The target is a DUF402 domain-containing protein from Coprobacillaceae, possibly a single domain of it. Its binding site consists mostly of loops, where acidic side chains surround exposed aromatic ones. The binder is a nanobody, whose loops CDR1, CDR2 and CDR3 rise from a supporting framework.

Target sequence: MYDFRFDTKLMQSFVGLQITSYKCTDTITEMVDIQIGDNVYCLINEYEELDYFLLENENTVYRISDSYRNGPDNTQITVNVNQIISKVILLNEHIVLEKNDRISYDVWDTKAIIFSLNDYELCFIKEDCWFSEKIEILKGKDLLNHIFDEQGILDDFIDMKDGMAELNNEIVVFI

Starting nanobody: DVQLVESGGGLVQPGGSLRLSCAASESKYLSYTMAWYRQGPGEQRELVAVINSRGRTRYADSVKGRFTISRDNAKNMVYLLMSNLRPEDTAVYYCNRFGKRPWGQGTQVTVSS

Modelled complex:
Amino acid sequence: MYDFRFDTKLMQSFVGLQITSYKCTDTITEMVDIQIGDNVYCLINEYEELDYFLLENENTVYRISDSYRNGPDNTQITVNVNQIISKVILLNEHIVLEKNDRISYDVWDTKAIIFSLNDYELCFIKEDCWFSEKIEILKGKDLLNHIFDEQGILDDFIDMKDGMAELNNEIVVFI
Amino acid sequence: DVQLVESGGGLVQPGGSLRLSCAASESKYLSYTMAWYRQGPGEQRELVAVINSRGRTRYADSVKGRFTISRDNAKNMVYLLMSNLRPEDTAVYYCNRFGKRPWGQGTQVTVSS
Repeated sequence: MYDFRFDTKLMQSFVGLQITSYKCTDTITEMVDIQIGDNVYCLINEYEELDYFLLENENTVYRISDSYRNGPDNTQITVNVNQIISKVILLNEHIVLEKNDRISYDVWDTKAIIFSLNDYELCFIKEDCWFSEKIEILKGKDLLNHIFDEQGILDDFIDMKDGMAELNNEIVVFI
Repeated sequence: DVQLVESGGGLVQPGGSLRLSCAASESKYLSYTMAWYRQGPGEQRELVAVINSRGRTRYADSVKGRFTISRDNAKNMVYLLMSNLRPEDTAVYYCNRFGKRPWGQGTQVTVSS
């Protein structure tokens, strides 16, 4: 079993801090740099070699870190926010794949982080694909309900006729 | 609102080839991972092929080596090239953003002698 969920102490530490701005290339982007409080955090999908025979060895894992990654800065835009975080919500996911009476995949990860701000929510969500490098940026209200779709997830597993898939979502709220 | 239109289906003999097309109404759709699904008579829908925004692909075992998914960002198109077709490939084929609903009407492929 692998566990790539975002760190809960870090999430709790965001409550009460200001998001000043974030940098991205577009609302669908490979990387987001977010200024929270006095620090910059990077949201990025990184390739990991996970041992399972259906997907071989190339999956992306969604991560948040305080390490700045140097990329082409002239393609990024800065979006000003300047609002206090009143709440953080994580959408975590546990996927277990079984084929030929063997567990071939057993992973916890974070799919999305939602920041509740003064008058809207700001969501940074990994595109729902094992090998996607993309993060989608959403603004709105009640975003958790818009990003959840259990039925679509089951239909998206390759070779379902030959195996079993279990998916469990976990919602974690930090106030 | 983004629309996806599948086309290129038809009747083909076993061993034949066919290219399905998926036209996107907006260029932002090319920033997403795209997929082809199919549903045969009396069967559940199944994922056939996936292509991410960087052009990486994955295929169901039943079509590996015979089908090729591709995208043309300049034309806002996604394709499925099907070769060496078999009667069991008979299905309605659907194109969509990976993991998203609703699906469109699809395009019928029938493989019969």

All structures and outcomes described here are computed predictions, not laboratory measurements. Numbering runs sequentially along each chain rather than by an antibody scheme, and residues belong to the nanobody unless marked as the target's. Each mutant is made from, and compared with, the best design so far, called the incumbent. Because replacements come in pairs, their individual effects can only be inferred.

The first mutant changes Thr57 to Lys and Arg58 to Tyr in CDR2. Thr57 has no steady contact, while Arg58 hydrogen-bonds to the backbone of target Glu58 and packs against target Phe131. The modelled interaction gets weaker, and no reliable pose emerges. Tyrosine may reproduce arginine's packing poorly, and it lacks the positive charge suited to this acidic surface.

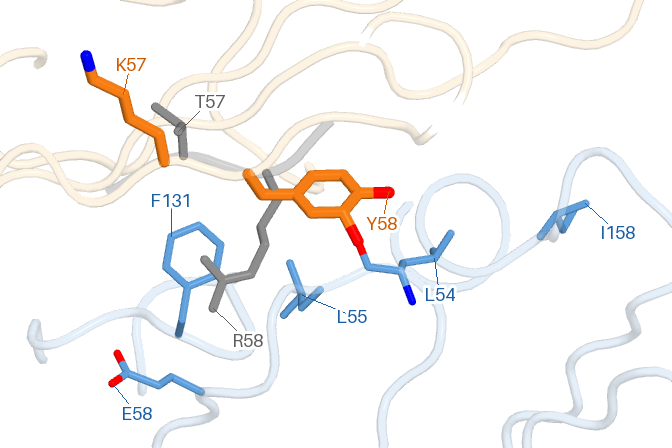
Arg58 to Tyr and Thr57 to Lys near target Glu58 and Phe131, with old side chains gray, new ones orange and target residues blue. Here and below, any dashes link polar atoms that lie close in one sampled model; the text goes by what most predictions agree on, which may be fewer bonds.

Next, Lys28, which grazes target Ile28 from CDR1, goes to Arg, and Arg58 goes to Pro. The predicted effect is strongly negative, and the nanobody's placement becomes uncertain. Proline is the likelier cause, since it cannot reach the target backbone as arginine does and may distort its own strand.

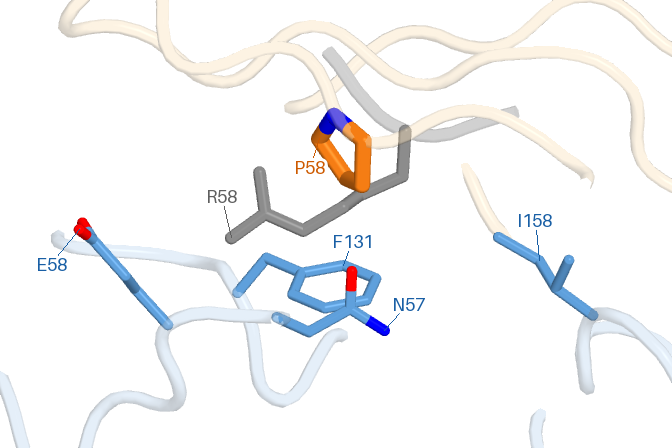
Arg58 to Pro near target Asn57, Glu58 and Phe131.

Ser53 to Asp is paired with Phe98 to Trp. Ser53 of CDR2 only brushes target Lys134, whereas Phe98 of CDR3 nestles against target Asp128, Cys129, Trp130 and Asp156. This mutant ranks lower and has no dependable pose. The larger ring may not fit, or the added carboxylate may be repelled by nearby acids.

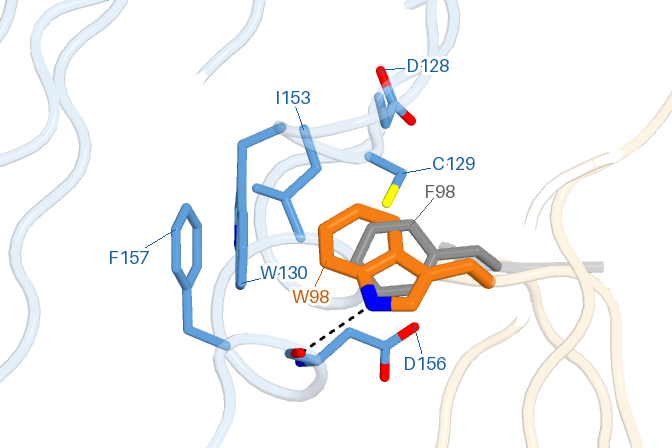
Phe98 to Trp near target Cys129, Trp130 and Asp156.

Another mutant combines Val50 to Phe with Arg97 to Lys. Val50 of CDR2 lies against target Phe131, and Arg97 of CDR3 forms a salt bridge with target Glu136. The pair is predicted to weaken binding greatly, leaving the complex ill defined. Phenylalanine may crowd the target's ring, while lysine keeps the charge but alters its reach.

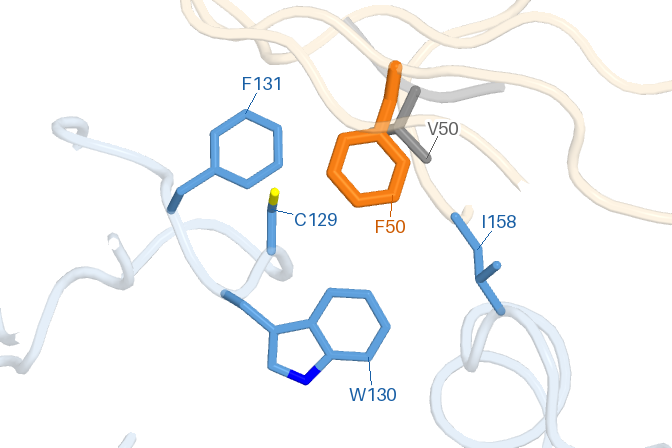
Val50 to Phe near target Trp130 and Phe131.

In CDR1, Leu30 goes to Met and Ser31 to Lys. Leu30 makes no lasting contact, and Ser31 rests on target Ile28. The modelled interaction gets stronger, making this mutant the incumbent. Lys31 keeps the packing and adds a salt bridge to target Asp26, while Met30 stays out of contact. The bridge may help, but so may a change in the loop's shape.

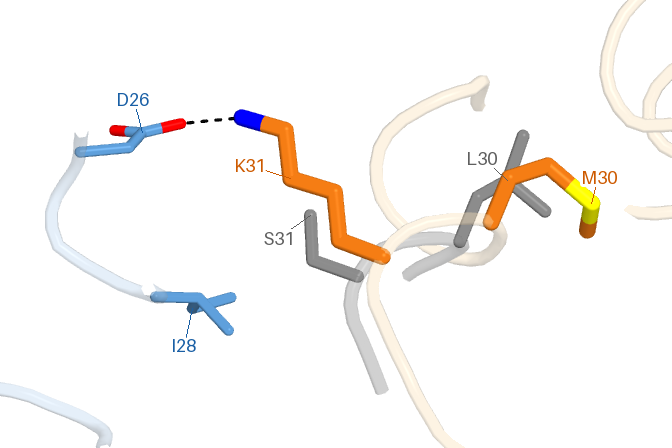
Ser31 to Lys and Leu30 to Met near target Asp26 and Ile28.

Arg97 to His and Phe98 to Arg alter both the bridge to target Glu136 and the packing around target Trp130. They are predicted to be highly deleterious, and no clear binding mode remains. Histidine is short and mostly uncharged, and arginine probably fills phenylalanine's place poorly, even with acids nearby.

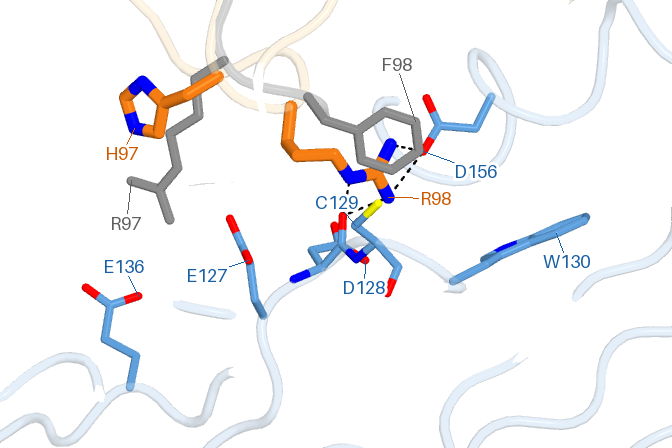
Phe98 to Arg and Arg97 to His near target Trp130, Glu136 and Asp156.

In CDR2, Arg56 goes to Pro and Arg58 to Ile. Arg56 packs on target Tyr47 and Phe131 and pairs with target Glu58. In this incumbent, Arg58 keeps its backbone hydrogen bond, bridges to target Glu56 and also packs on target Trp130. The mutant ranks far lower, without a trustworthy pose. Arginine probably suits these positions because it can lie along a ring while presenting charge to an acid.

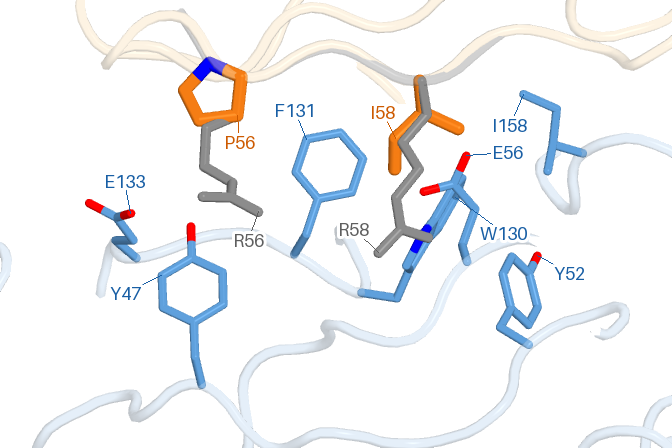
Arg58 to Ile and Arg56 to Pro, overlaid on the earlier design's pose near target Tyr47, Glu56 and Phe131.

Arg56 to Lys is tested with Tyr59 to Asp, where the tyrosine skims target Ile158 and Asp159. The modelled interaction gets much weaker, and its geometry is unresolved. Lysine lacks arginine's flat guanidinium group for stacking, and Asp59 may repel target Asp159.

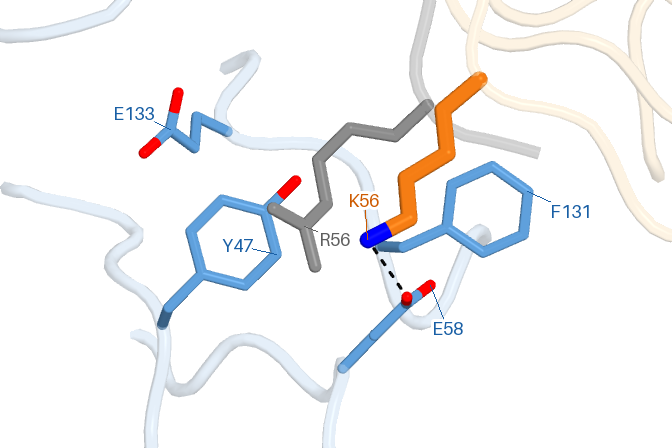
Arg56 to Lys near target Tyr47, Glu58 and Phe131.

Returning to CDR1, Thr33 goes to Ser and Met34 to Leu. Thr33 hydrogen-bonds to target Glu127 through both backbone and side chain and packs on target Cys129; Met34 has no steady contact. The pair is predicted to be beneficial, and both replacements are carried forward. Ser33 retains threonine's contacts, and Leu34 makes none. Elsewhere, Val50 gains packing on target Trp130 and Lys100 of CDR3 bridges to target Glu150, suggesting that the nanobody settles a little differently.

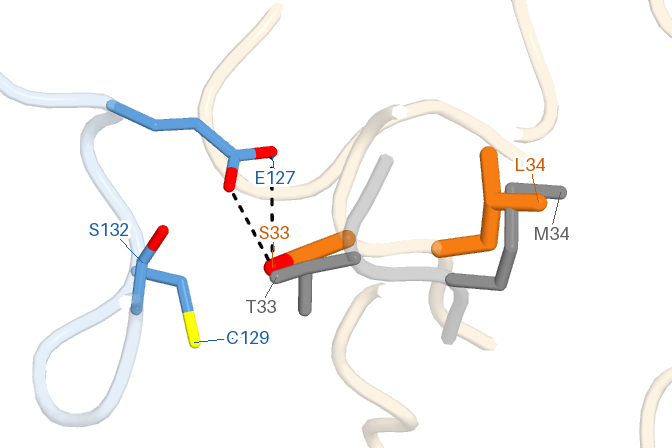
Thr33 to Ser and Met34 to Leu near target Glu127 and Cys129.

Val50, now against both target Trp130 and Phe131, goes to Glu, while Thr57, at the edge of target Phe131, goes to Leu. The predicted effect is sharply negative, with no settled pose. Burying a carboxylate against aromatic rings is probably costly.

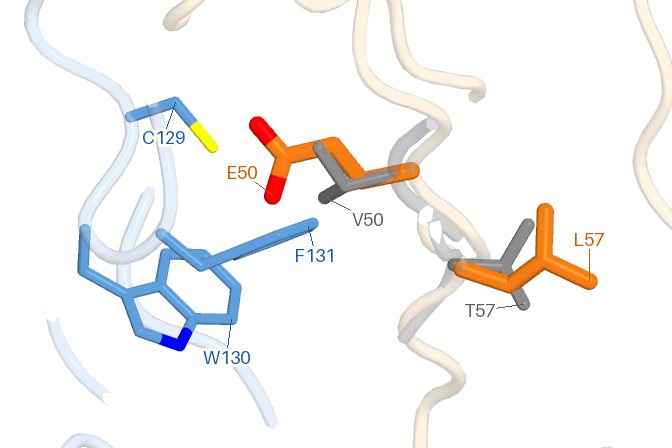
Val50 to Glu and Thr57 to Leu, overlaid on the earlier design's pose near target Trp130 and Phe131.

Val50 to Tyr is combined with Tyr59 to Phe, changing the same aromatic contact and the light touch on target Ile158 and Asp159. This mutant ranks much lower and cannot be placed with confidence. Losing a peripheral hydroxyl seems minor, so crowding at position 50 is the more plausible cause.

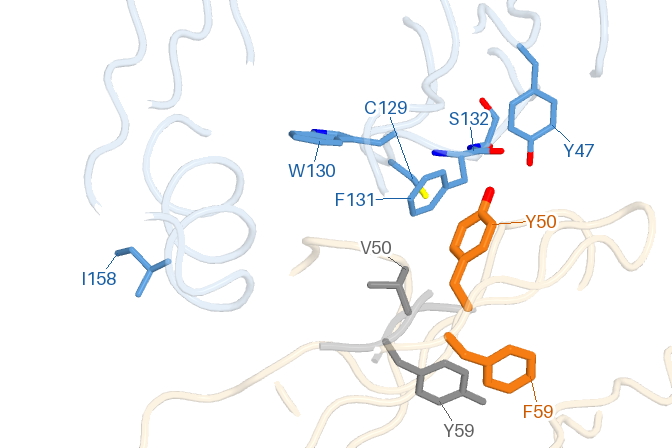
Val50 to Tyr and Tyr59 to Phe near target Trp130, Phe131 and Ile158.

Arg56 to Pro returns, this time with Tyr59 to Glu. Arginine's contacts with target Tyr47, Glu58 and Phe131 are again at stake. These replacements are predicted to weaken binding severely, and the pose is indeterminate. Proline offers neither reach nor charge, and glutamate brings another acid toward target Asp159.

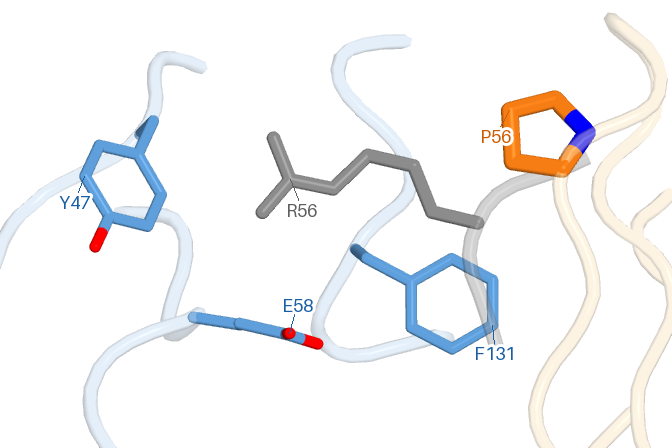
Arg56 to Pro near target Tyr47, Glu58 and Phe131.

Asn52 to Thr in CDR2 accompanies Arg101 to Glu in CDR3. Asn52 packs on target Phe131 and hydrogen-bonds to its backbone; Arg101 packs on target Ile153 and bridges to target Asp155 and Asp156. The modelled interaction gets weaker. Thr52 keeps the packing without the hydrogen bond, and Glu101 loses steady contact, probably through charge repulsion. Tyr32 also loses its packing on target Glu127, and Arg97 its bridge to target Glu136.

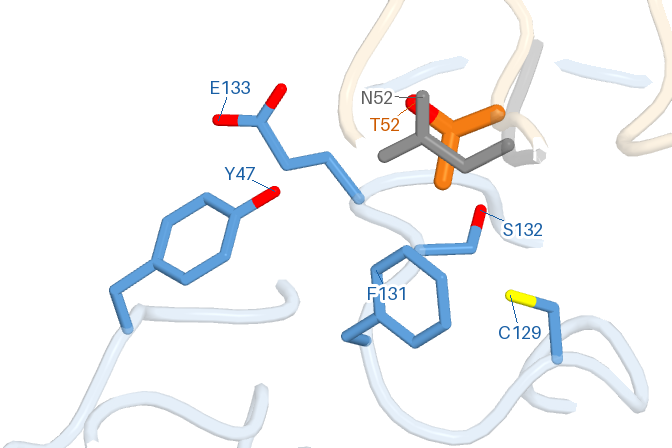
Asn52 to Thr near target Tyr47, Phe131 and Ser132.

Within CDR2, Val50 goes to Ile and Arg54 to Tyr. The valine sits on the target's aromatic pair, and the arginine bridges to target Glu30 and Glu133. The outcome is predicted to be strongly deleterious. Ile50 still touches both rings, while Tyr54 packs on and hydrogen-bonds to target Glu30 but forms no salt bridges. Packing of Tyr32 on target Glu127 and Arg58 on target Trp130 also disappears. The lost charge is a likely cause, though isoleucine's extra bulk may contribute.

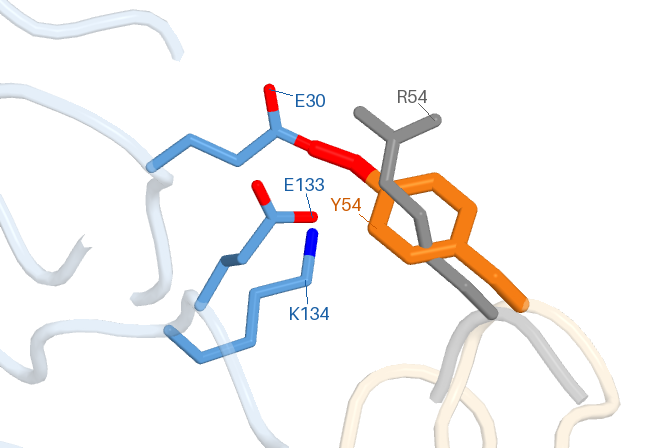
Arg54 to Tyr near target Glu30, Glu133 and Lys134.

Ser33 to Arg and Arg56 to His replace the hydrogen-bond partner of target Glu127 and the arginine lying on target Tyr47 and Phe131. The mutant ranks far below the incumbent and lacks a credible pose. Position 33 probably has too little room for arginine, and histidine may be too short and weakly charged to serve at 56.

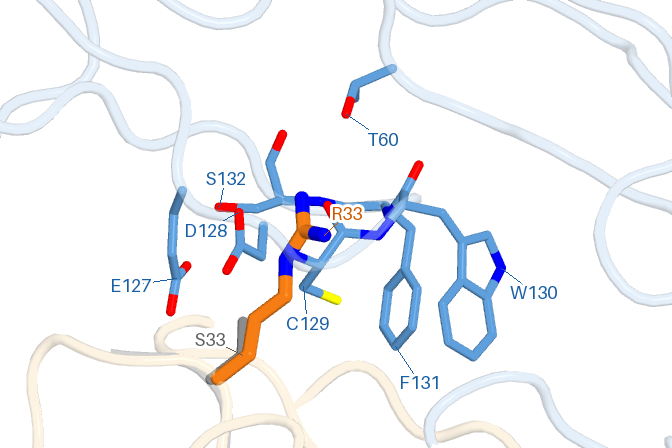
Ser33 to Arg, overlaid on the earlier design's pose near target Glu127, Cys129 and Ser132.

In CDR1, Tyr29 goes to Phe and Lys31 to Asn. Tyr29 has no stable contact, while Lys31 packs on target Ile28 and bridges to target Asp26. The pair is predicted to strengthen binding, and this mutant becomes the incumbent. Phe29 makes no steady contact either, and Asn31 keeps only the packing, so the bridge appears dispensable. Arg58 gains packing on target Asn57, and framework Tyr37 loses packing on target Asp156. These contacts do not readily explain the gain.

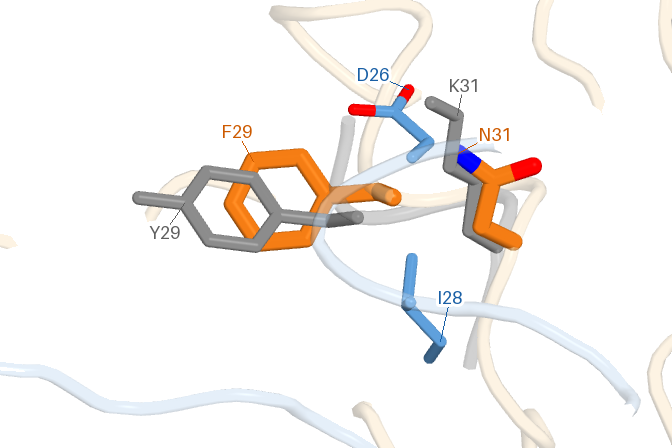
Lys31 to Asn and Tyr29 to Phe near target Asp26 and Ile28.

Tyr32 to Glu is paired with Ser33 to Leu. Tyr32 packs on target Ile28, Glu127 and Glu136 and hydrogen-bonds to the last, while Ser33 bonds to target Glu127. The predicted effect is heavily negative, and no convincing pose is found. Glu32 would face like charges, and leucine adds bulk while removing a hydroxyl.

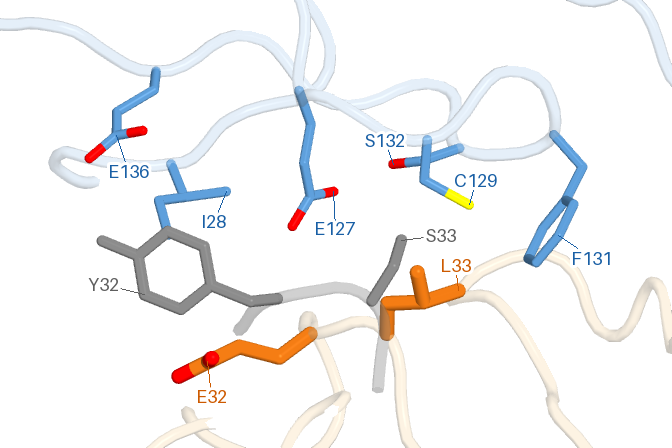
Ser33 to Leu and Tyr32 to Glu near target Ile28, Glu127 and Glu136.

The best design overall carries Tyr29 to Phe, Leu30 to Met, Ser31 to Asn, Thr33 to Ser and Met34 to Leu, all in CDR1. It ranks far higher than the starting nanobody, and its interface is predicted with confidence.

Final nanobody: DVQLVESGGGLVQPGGSLRLSCAASESKFMNYSLAWYRQGPGEQRELVAVINSRGRTRYADSVKGRFTISRDNAKNMVYLLMSNLRPEDTAVYYCNRFGKRPWGQGTQVTVSS

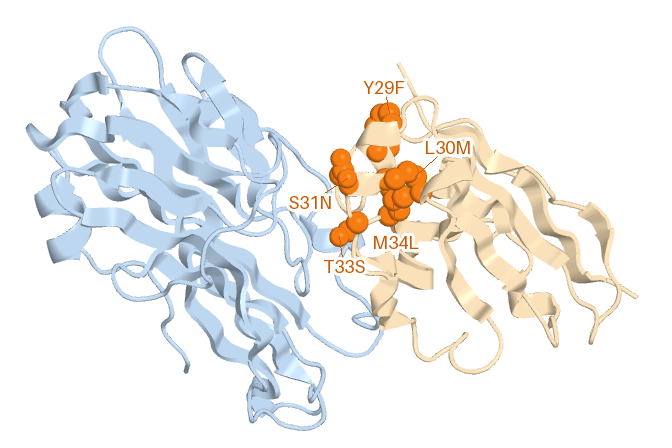
The whole final complex, with the target pale blue, the nanobody pale orange and side chains that differ from the start as orange spheres.

For this target, the predictions favor nonpolar packing on an aromatic center, surrounded by positive charges and hydrogen-bond donors. Target Trp130 and Phe131 are covered by a compact Val50, with Phe98 against the tryptophan and Asn52 bonded to the phenylalanine's backbone. Arginines at 56 and 58 combine ring packing with polar contacts, while those at 54 and 101 pair with target Glu30 and Glu133, and target Asp155 and Asp156, respectively. Target Glu127 appears to want a small hydroxyl-bearing residue at 33, with Tyr32 alongside reaching target Glu136. In the framework, Leu47 adds packing on target Trp130 and Ile158, and Tyr37 hydrogen-bonds to target Asp156.

With the caveat that no replacement is tested alone, the predictions disfavor bulk at 33, 50 and 98, prolines in CDR2, new acids facing this acidic surface, and replacement of the arginines at 54, 56, 58, 97 and 101. They favor modest changes in CDR1 that preserve the central contacts.